# Mutating a minibinder against a DinB-like protein

The binder covers a surface made of helices and loops on a DinB-like domain-containing protein from Paenibacillaceae. Aromatic and other nonpolar side chains lie next to an exposed, proline-containing loop, with histidines and charged residues nearby.

Target: MSHVQIIEFYKKELSGYSLEQLRFISKPGVWSLGQMYDHLIEETHYYLDQVEKCASANKAIRQGKTEVGEEWFESRSFPPIKMKGPGMPNNPENIADLMCGLNQVLERMSEWDKKIGSINPLYKEIHDGFGWLNAQEWFDLAGMHFRHHIHQKAELEQMLKNE

Starting binder, 87 residues: QKIYSPEEIEEEIEKFPKAEDSLEAALKSGSSSGSSIYDYPYDLSKWSAKTLQFILRELYANFQSEDDPDDKAKLRKAMNKILDELE

A model of the two together, with the target as the first chain:
């Protein structure tokens, strides 16, 4: 499944939830589905901002990924672990905000997909955990991140059924 | 096949080298809060010992703070699967 196809899947699934379902928090410390969507949208914009910085660069960076960066990009996945991230995503007040956010992400992803292969692979931006990443690698993180959250989505959906 | 007690798991964790800052940062970039436990349905053999050791530390911390007995049992099973892979 391509990066665009996985995001289109999330968008299709979004139209199947009520606002009440999207906002449901089963217990303290557990996100709602809406918060998960907000997180995915915000992180994808961040990854695409790094793609844009790589595309605008004029200095070659010869340093590469960290050992963990090489490992995880080779497997094209994050390990199936959940860690508490910084901050708390917004729990949306309406479905339209999430739909608008996903449409903006899809538009940016589609436009960069056309250009990504022409960006110099030595133009890079640093990632705290993965090291120096070029535009293609930053772009691929968006797809990896959406795939990673499929398990969380399924768990949160199961909690709706137990409600 | 050995089933490790929580105390034995802690003893194994204490033998591990300190985790690298880059590994912690990478895990945080891919993680989300809000779910304490999953079953590990995936092939653990694709991950390095360093990654598995860090995952085990995080699961152990979650295990210590987890109050739901079903989630606590899932965490113990996941930690044992990781130790079997690290053997």
């Amino acid at each position: 499944m391509s990066h665009v196809q996985i995001i289109e899947f999330y968008k299709k699934e979004l139209s199947g939830y009520s606002l009440e379902q999207l906002r449901f928090i089963s217990k303290p410390g557990v996100w709602s589905l809406g918060q998960m969507y907000d997180h995915l949208i915000e992180e994808t914009h961040y990854y695409l901002d790094q793609v844009e910085k790589c595309a605008s660069a004029n200095k070659a960076i010869r340093q590469g990924k960290t050992e963990v960066g090489e490992e995880w990009f080779e497997s094209r996945s994050f390990p199936p672990i959940k860690m508490k991230g910084p901050g708390m995503p917004n729990n949306p007040e309406n479905i339209a905000d999430l739909m608008c956010g996903l449409n903006q992400v899809l538009e940016r992803m589609s436009e960069w997909d056309k250009k990504i292969g022409s960006i110099n692979p030595l133009y890079k931006e640093i990632h705290d955990g993965f090291g120096w990443l070029n535009a293609q690698e930053w772009f691929d993180l968006a797809g990896m991140h959406f795939r990673h959250h499929i398990h969380q989505k399924a768990e949160l959906e199961q909690m709706l059924k137990n409600e | 096949q050995k089933i490790y007690s929580p105390e034995e798991i802690e003893e194994e964790i204490e033998k591990f080298p300190k985790a690298e800052d880059s590994l912690e940062a990478a895990l945080k970039s891919g993680s989300s809060s809000g779910s304490s436990i999953y079953d590990y349905p995936y092939d653990l053999s694709k991950w390095s010992a360093k990654t598995l050791q860090f995952i085990l530390r995080e699961l152990y911390a979650n295990f210590q703070s987890e109050d739901d007995p079903d989630d606590k049992a899932k965490l113990r099973k996941a930690m044992n699967k990781i130790l079997d892979e690290l053997e």

All structures and outcomes here come from a prediction model rather than measurement, so real binding may differ. Each round mutates the working design, the best so far, and is compared with it.

## Round 1: G30->V

With G30->V, predicted affinity is higher. The glycine, in binder helix 2, offers only a backbone hydrogen bond to target H148. Valine keeps that bond and rests against target W72 and F78. Covering these rings with a compact nonpolar group probably outweighs the contacts lost by binder L27 and S33. V30 enters the working design.

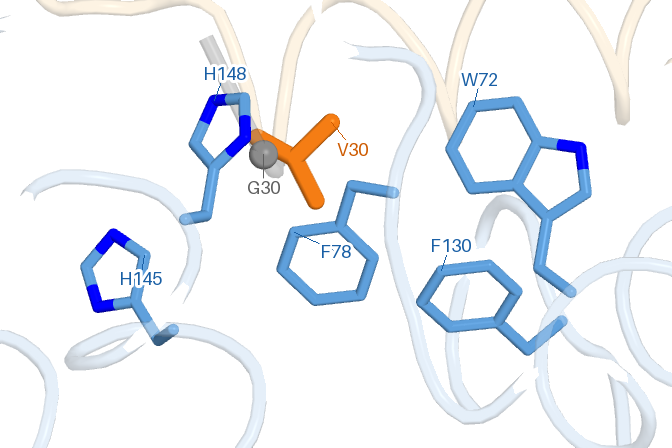
G30->V beside target W72, F78 and H148, with the old residue gray, the new one orange and target residues blue. Dashes in these pictures mark polar contacts in a single prediction; the description keeps to bonds found in a majority of the models.

## Round 2: L59->Y

L59->Y leaves predicted affinity about the same. The leucine in binder helix 3 has no lasting target contact, while tyrosine hydrogen-bonds to the backbone of target P80. That bond may merely replace one with water. L59 stays.

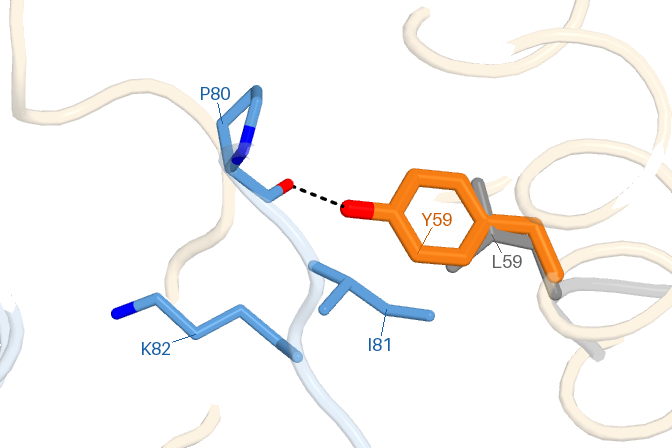
L59->Y near target P80, I81 and K82.

## Round 3: S32->D

The calculation is indifferent to S32->D. In the binder loop after helix 2, serine lies against target W31. Aspartate instead hydrogen-bonds to target H148 and touches H149 and Q152. The cost of stripping water from its charge may cancel the gain, and it is not kept.

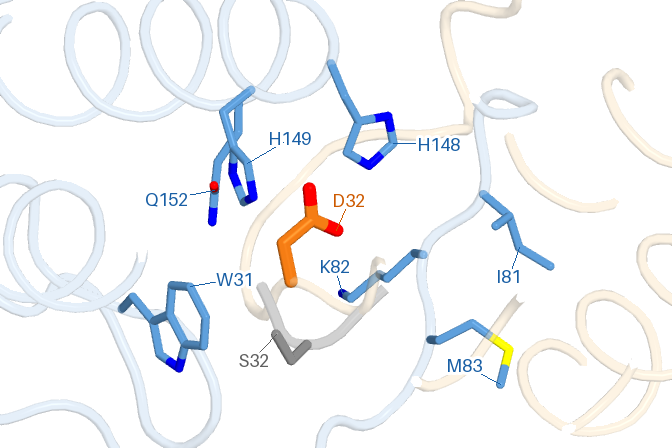
S32->D among target W31, H148, H149 and Q152.

## Round 4: V30->Y + S31->T + S32->F + I55->F

Predicted affinity decreases with V30->Y + S31->T + S32->F + I55->F. Binder Y30 still meets target W72 and F78 but loses the backbone bond to H148, and binder T31 only grazes target M83, where serine sat firmly. Binder F32 leaves target W31 for K82, H148, H149 and Q152, while F55 in helix 3 retains isoleucine's partners, target P79 and I81. The added bulk may crowd the interface, though no single mutation can be blamed. All are discarded.

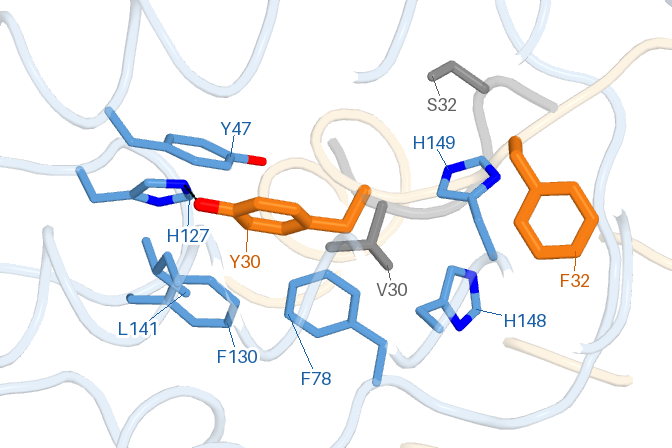
V30->Y and S32->F with target F78, F130, H148 and H149.

## Round 5: Y42->M

Y42->M is predicted to bind about as well as the working design. Both side chains rest on target P80 from the binder loop, so this contact apparently needs no ring. Y42 is retained.

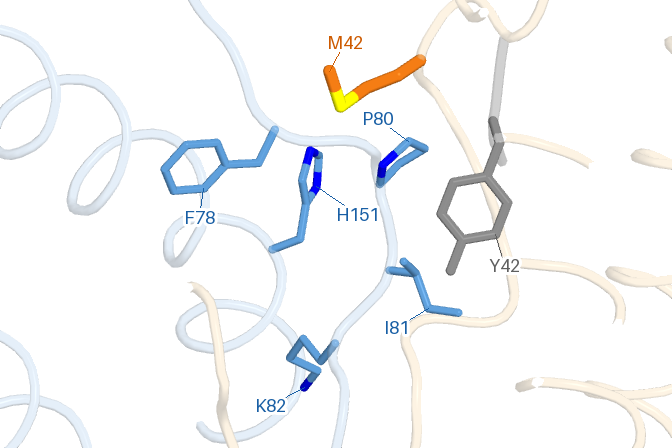
Y42->M beside target P80.

## Round 6: I82->A

I82->A makes little difference to predicted affinity. Neither residue at this position in binder helix 4 makes sustained contact with the target, which likely explains the result. The isoleucine stays.

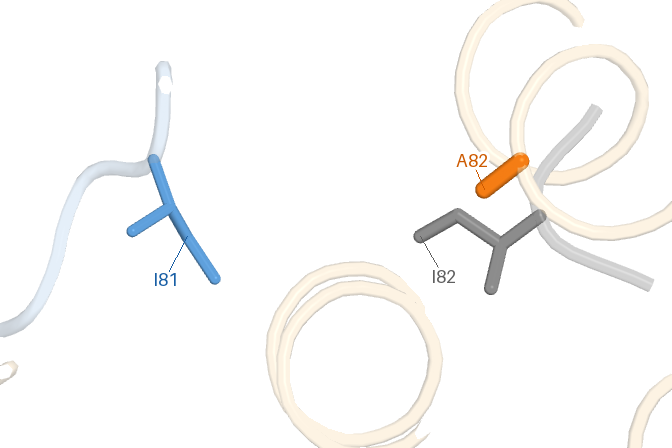
Binder I82->A, shown with target I81.

## Round 7: V30->Y + Y38->F + E58->D + L59->R

The combination V30->Y + Y38->F + E58->D + L59->R is predicted to bind worse. Binder Y30 spreads across target W72, F78, I81 and H148, again without the backbone bond. In the binder loop, F38 has looser contact with target K82 than tyrosine did. On helix 3, D58 preserves contact with target M83, and R59 adds a hydrogen bond to the target P80 backbone.

Y30 is shared with round 4, making it a suspect, but it is never tested alone. The set is dropped.

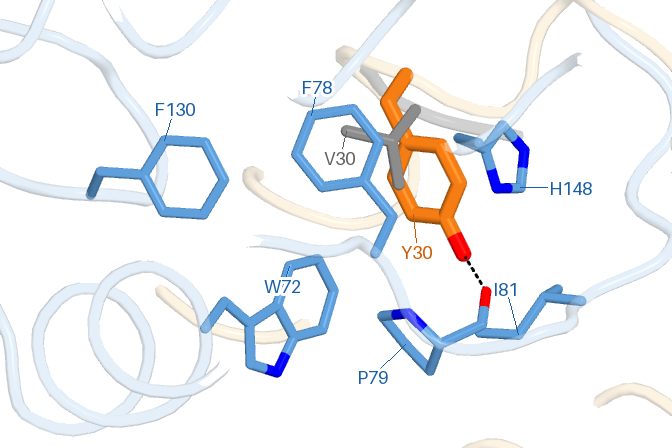
V30->Y among target W72, F78, I81 and H148.

## Round 8: Y40->W

Predicted affinity holds steady with Y40->W. The binder's loop tyrosine lies against target H151 and hydrogen-bonds to its backbone, whereas tryptophan lies on target P80. The exchange appears even, and Y40 remains.

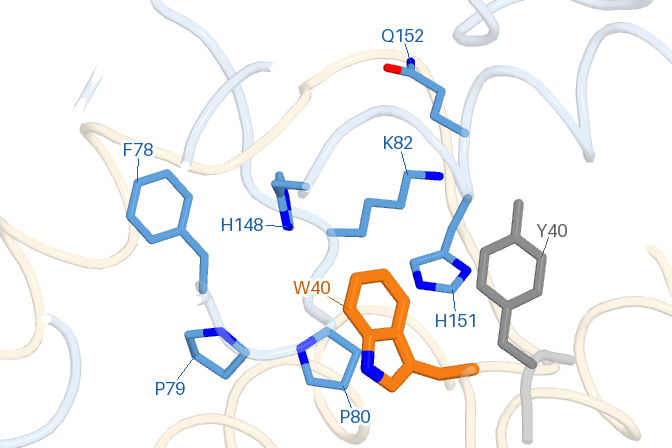
Y40->W near target P80 and H151.

## Round 9: N62->Y

N62->Y is neither favored nor disfavored by the calculation. Asparagine in binder helix 3 has no stable partner on the target, and tyrosine only brushes target K82 and M83, probably burying too little surface to matter. It is not adopted.

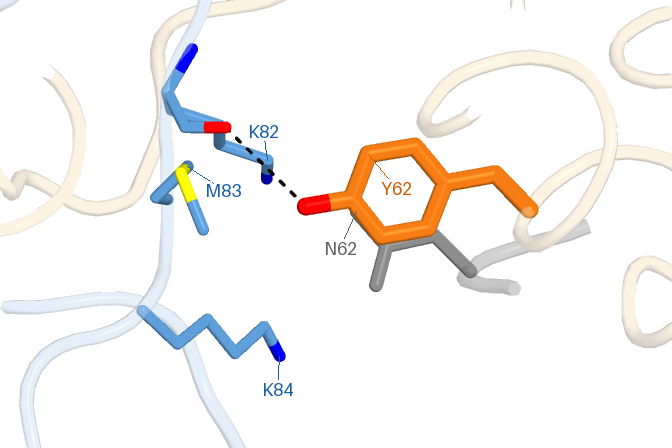
N62->Y near target K82, M83 and K84.

## Round 10: G34->A + S36->D + L44->V + N62->S

Together, G34->A + S36->D + L44->V + N62->S leave predicted affinity essentially unchanged. In the binder loop, G34 skims target M83 and G85, while A34 settles against target G29 with a backbone hydrogen bond. Binder S36 grazes target K27; D36 forms a salt bridge with target K82 but also approaches the negative E155, so attraction and repulsion may offset each other. Binder positions 44 and 62 stay disengaged. None is carried forward.

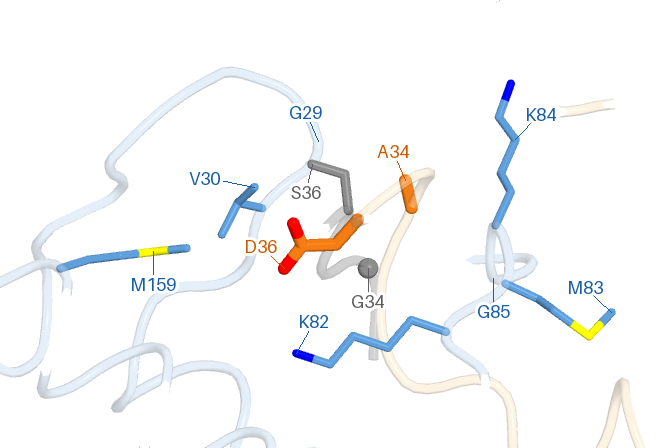
G34->A and S36->D with target G29, K82 and M83.

## Round 11: Y42->E

With Y42->E, predicted affinity scarcely moves. Glutamate gives up the binder tyrosine's contact with target P80 and finds no replacement. Alongside round 5, this suggests that the contact contributes little. Y42 stays.

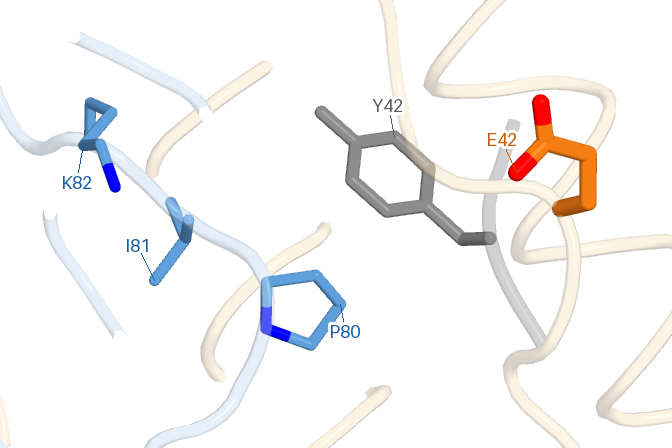
Y42->E near target P80, I81 and K82.

## Round 12: L27->F

Predicted affinity increases greatly with L27->F. Leucine in binder helix 2 touches target W72 and M83. Phenylalanine holds both and also reaches target P79, while binder T51 gains a hydrogen bond to target W72. A broad, flat ring plausibly fills this nonpolar space more completely. F27 joins V30 in the working design.

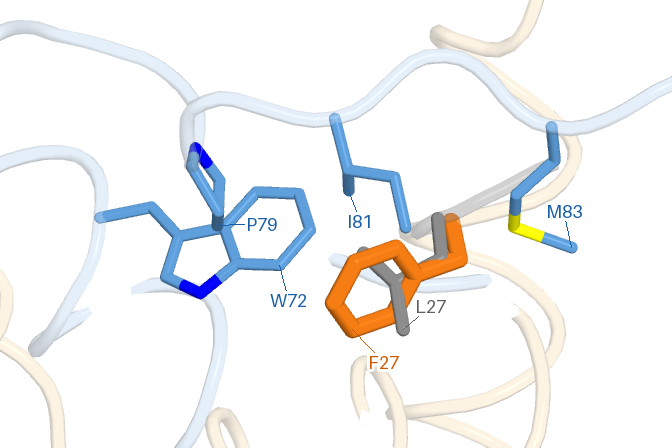
L27->F among target W72, P79, I81 and M83.

## Round 13: F27->P + Y38->P + Y42->R + F54->I

F27->P + Y38->P + Y42->R + F54->I is strongly disfavored by the calculation. The binder takes a different pose. Its position 27 leaves target W72, P79 and M83 and only skims V68 and E71, while position 38 moves from target I81 and K82 to F130. Binder R42 trades a faint contact with target P80 for Y46, Y47 and a salt bridge with E43. Binder position 54 loses its light touch on target M83.

Proline removes the ring at 27 and may distort helix 2, a plausible cause that this combination cannot isolate. The working design stands.

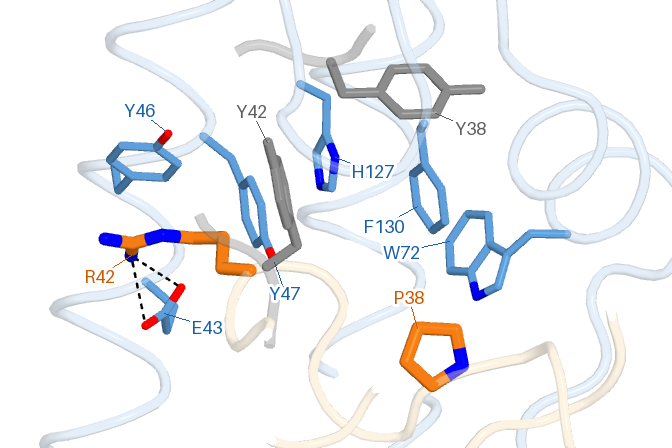
Y38->P and Y42->R with target E43, Y46, Y47 and F130, the old binder overlaid on the new pose.

## Round 14: S32->G

S32->G has no clear effect on predicted affinity. The binder serine's contact with target W31 gives way to glancing ones with W31, H39, G85 and Q152. Binder S31 gains a hydrogen bond to the target K84 backbone, and binder I37 and W47 add packing, without evident benefit. S32 is retained.

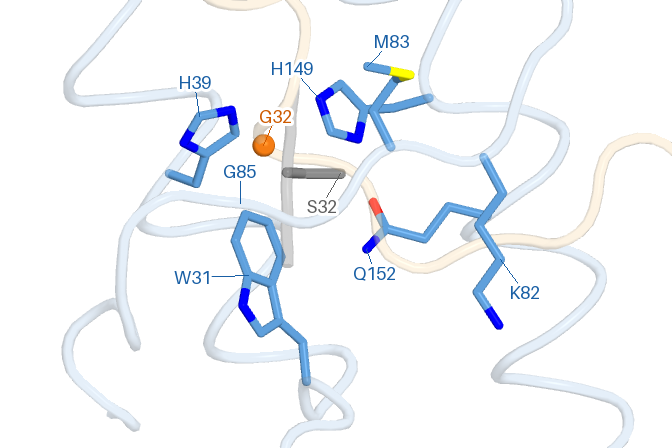
S32->G near target W31, H39, G85 and Q152.

## Round 15: Y40->R

Predicted affinity is similar after Y40->R. In the current working design, binder Y40 has no persistent target contact, and arginine just reaches target H151. The position seems tolerant, and the mutation is left out.

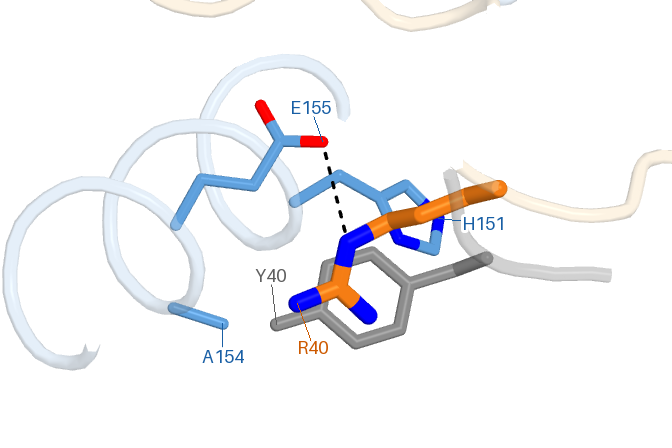
Y40->R near target H151, A154 and E155.

## Round 16: S22->A + S32->G + S33->G + D67->T

The set S22->A + S32->G + S33->G + D67->T is predicted to bind better. In binder helix 2, A22 keeps serine's contact with target T66 and adds G129. Binder G32 leaves target W31 and hydrogen-bonds through its backbone to target Q152 and the M83 backbone. Binder position 33 makes only light contacts before and after, and loop position 67 makes no steady ones. Binder V30 shifts from target W72 to M83, gaining a backbone hydrogen bond, while binder S29 meets target F78.

Adjacent glycines may let the loop fit more closely against the target. S32->G alone was neutral, however, and no individual mutation can take the credit. All four are kept.

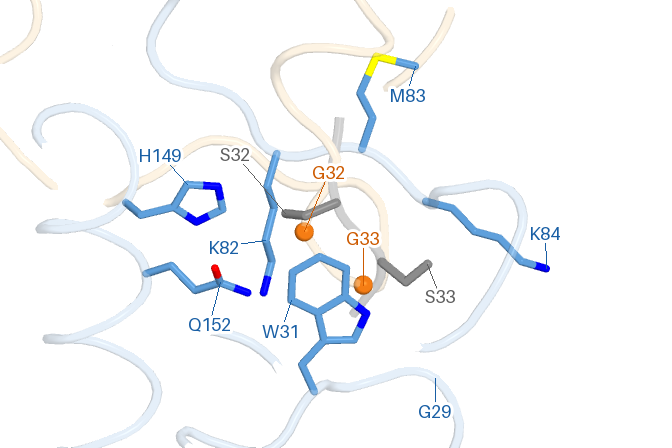
S32->G and S33->G with target W31, K82, M83 and Q152.

## The final design

The best design overall carries S22->A + L27->F + G30->V + S32->G + S33->G + D67->T. Its predicted affinity is much higher than that of the starting binder, and its interface is modelled with confidence.

Final binder: QKIYSPEEIEEEIEKFPKAEDALEAAFKSVSGGGSSIYDYPYDLSKWSAKTLQFILRELYANFQSETDPDDKAKLRKAMNKILDELE

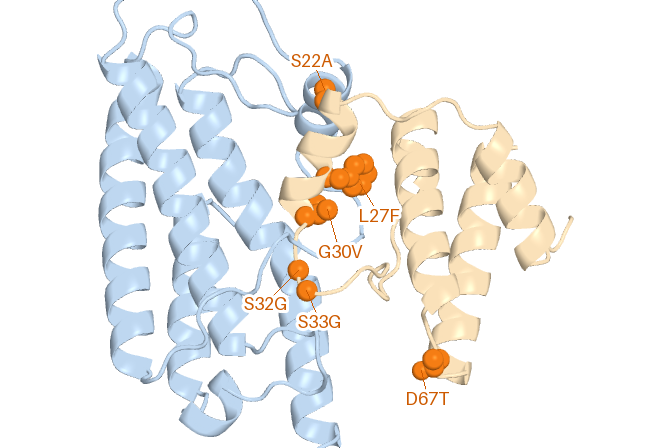
The final complex, with the target pale blue, the binder pale orange and the side chains that differ from the start as orange spheres.

## What this target wants

The predictions favor nonpolar coverage of target W72, F78, P79, I81 and M83. The clearest preferences are an aromatic phenylalanine at binder position 27 and a compact valine at 30. Binder W47, T51, F54 and I55 surround the same patch. Binder S48 and T51 hydrogen-bond to target E71, and binder K50 and D71 pair with target E67 and K27, though these polar contacts are not tested individually.

Small residues at binder positions 22, 32 and 33 are favored as part of a combination. In that design, the binder loop from 32 to 38 forms backbone hydrogen bonds along target P80 to K84, and binder Y38 lies between that stretch and the helix bearing target H148 to E155.

The calculation disfavors the combinations with tyrosine at binder position 30, and especially the one with prolines at 27 and 38. The substitutions tried singly at binder positions 32, 40, 42, 59, 62 and 82 bring no predicted gain, even when they add a hydrogen bond.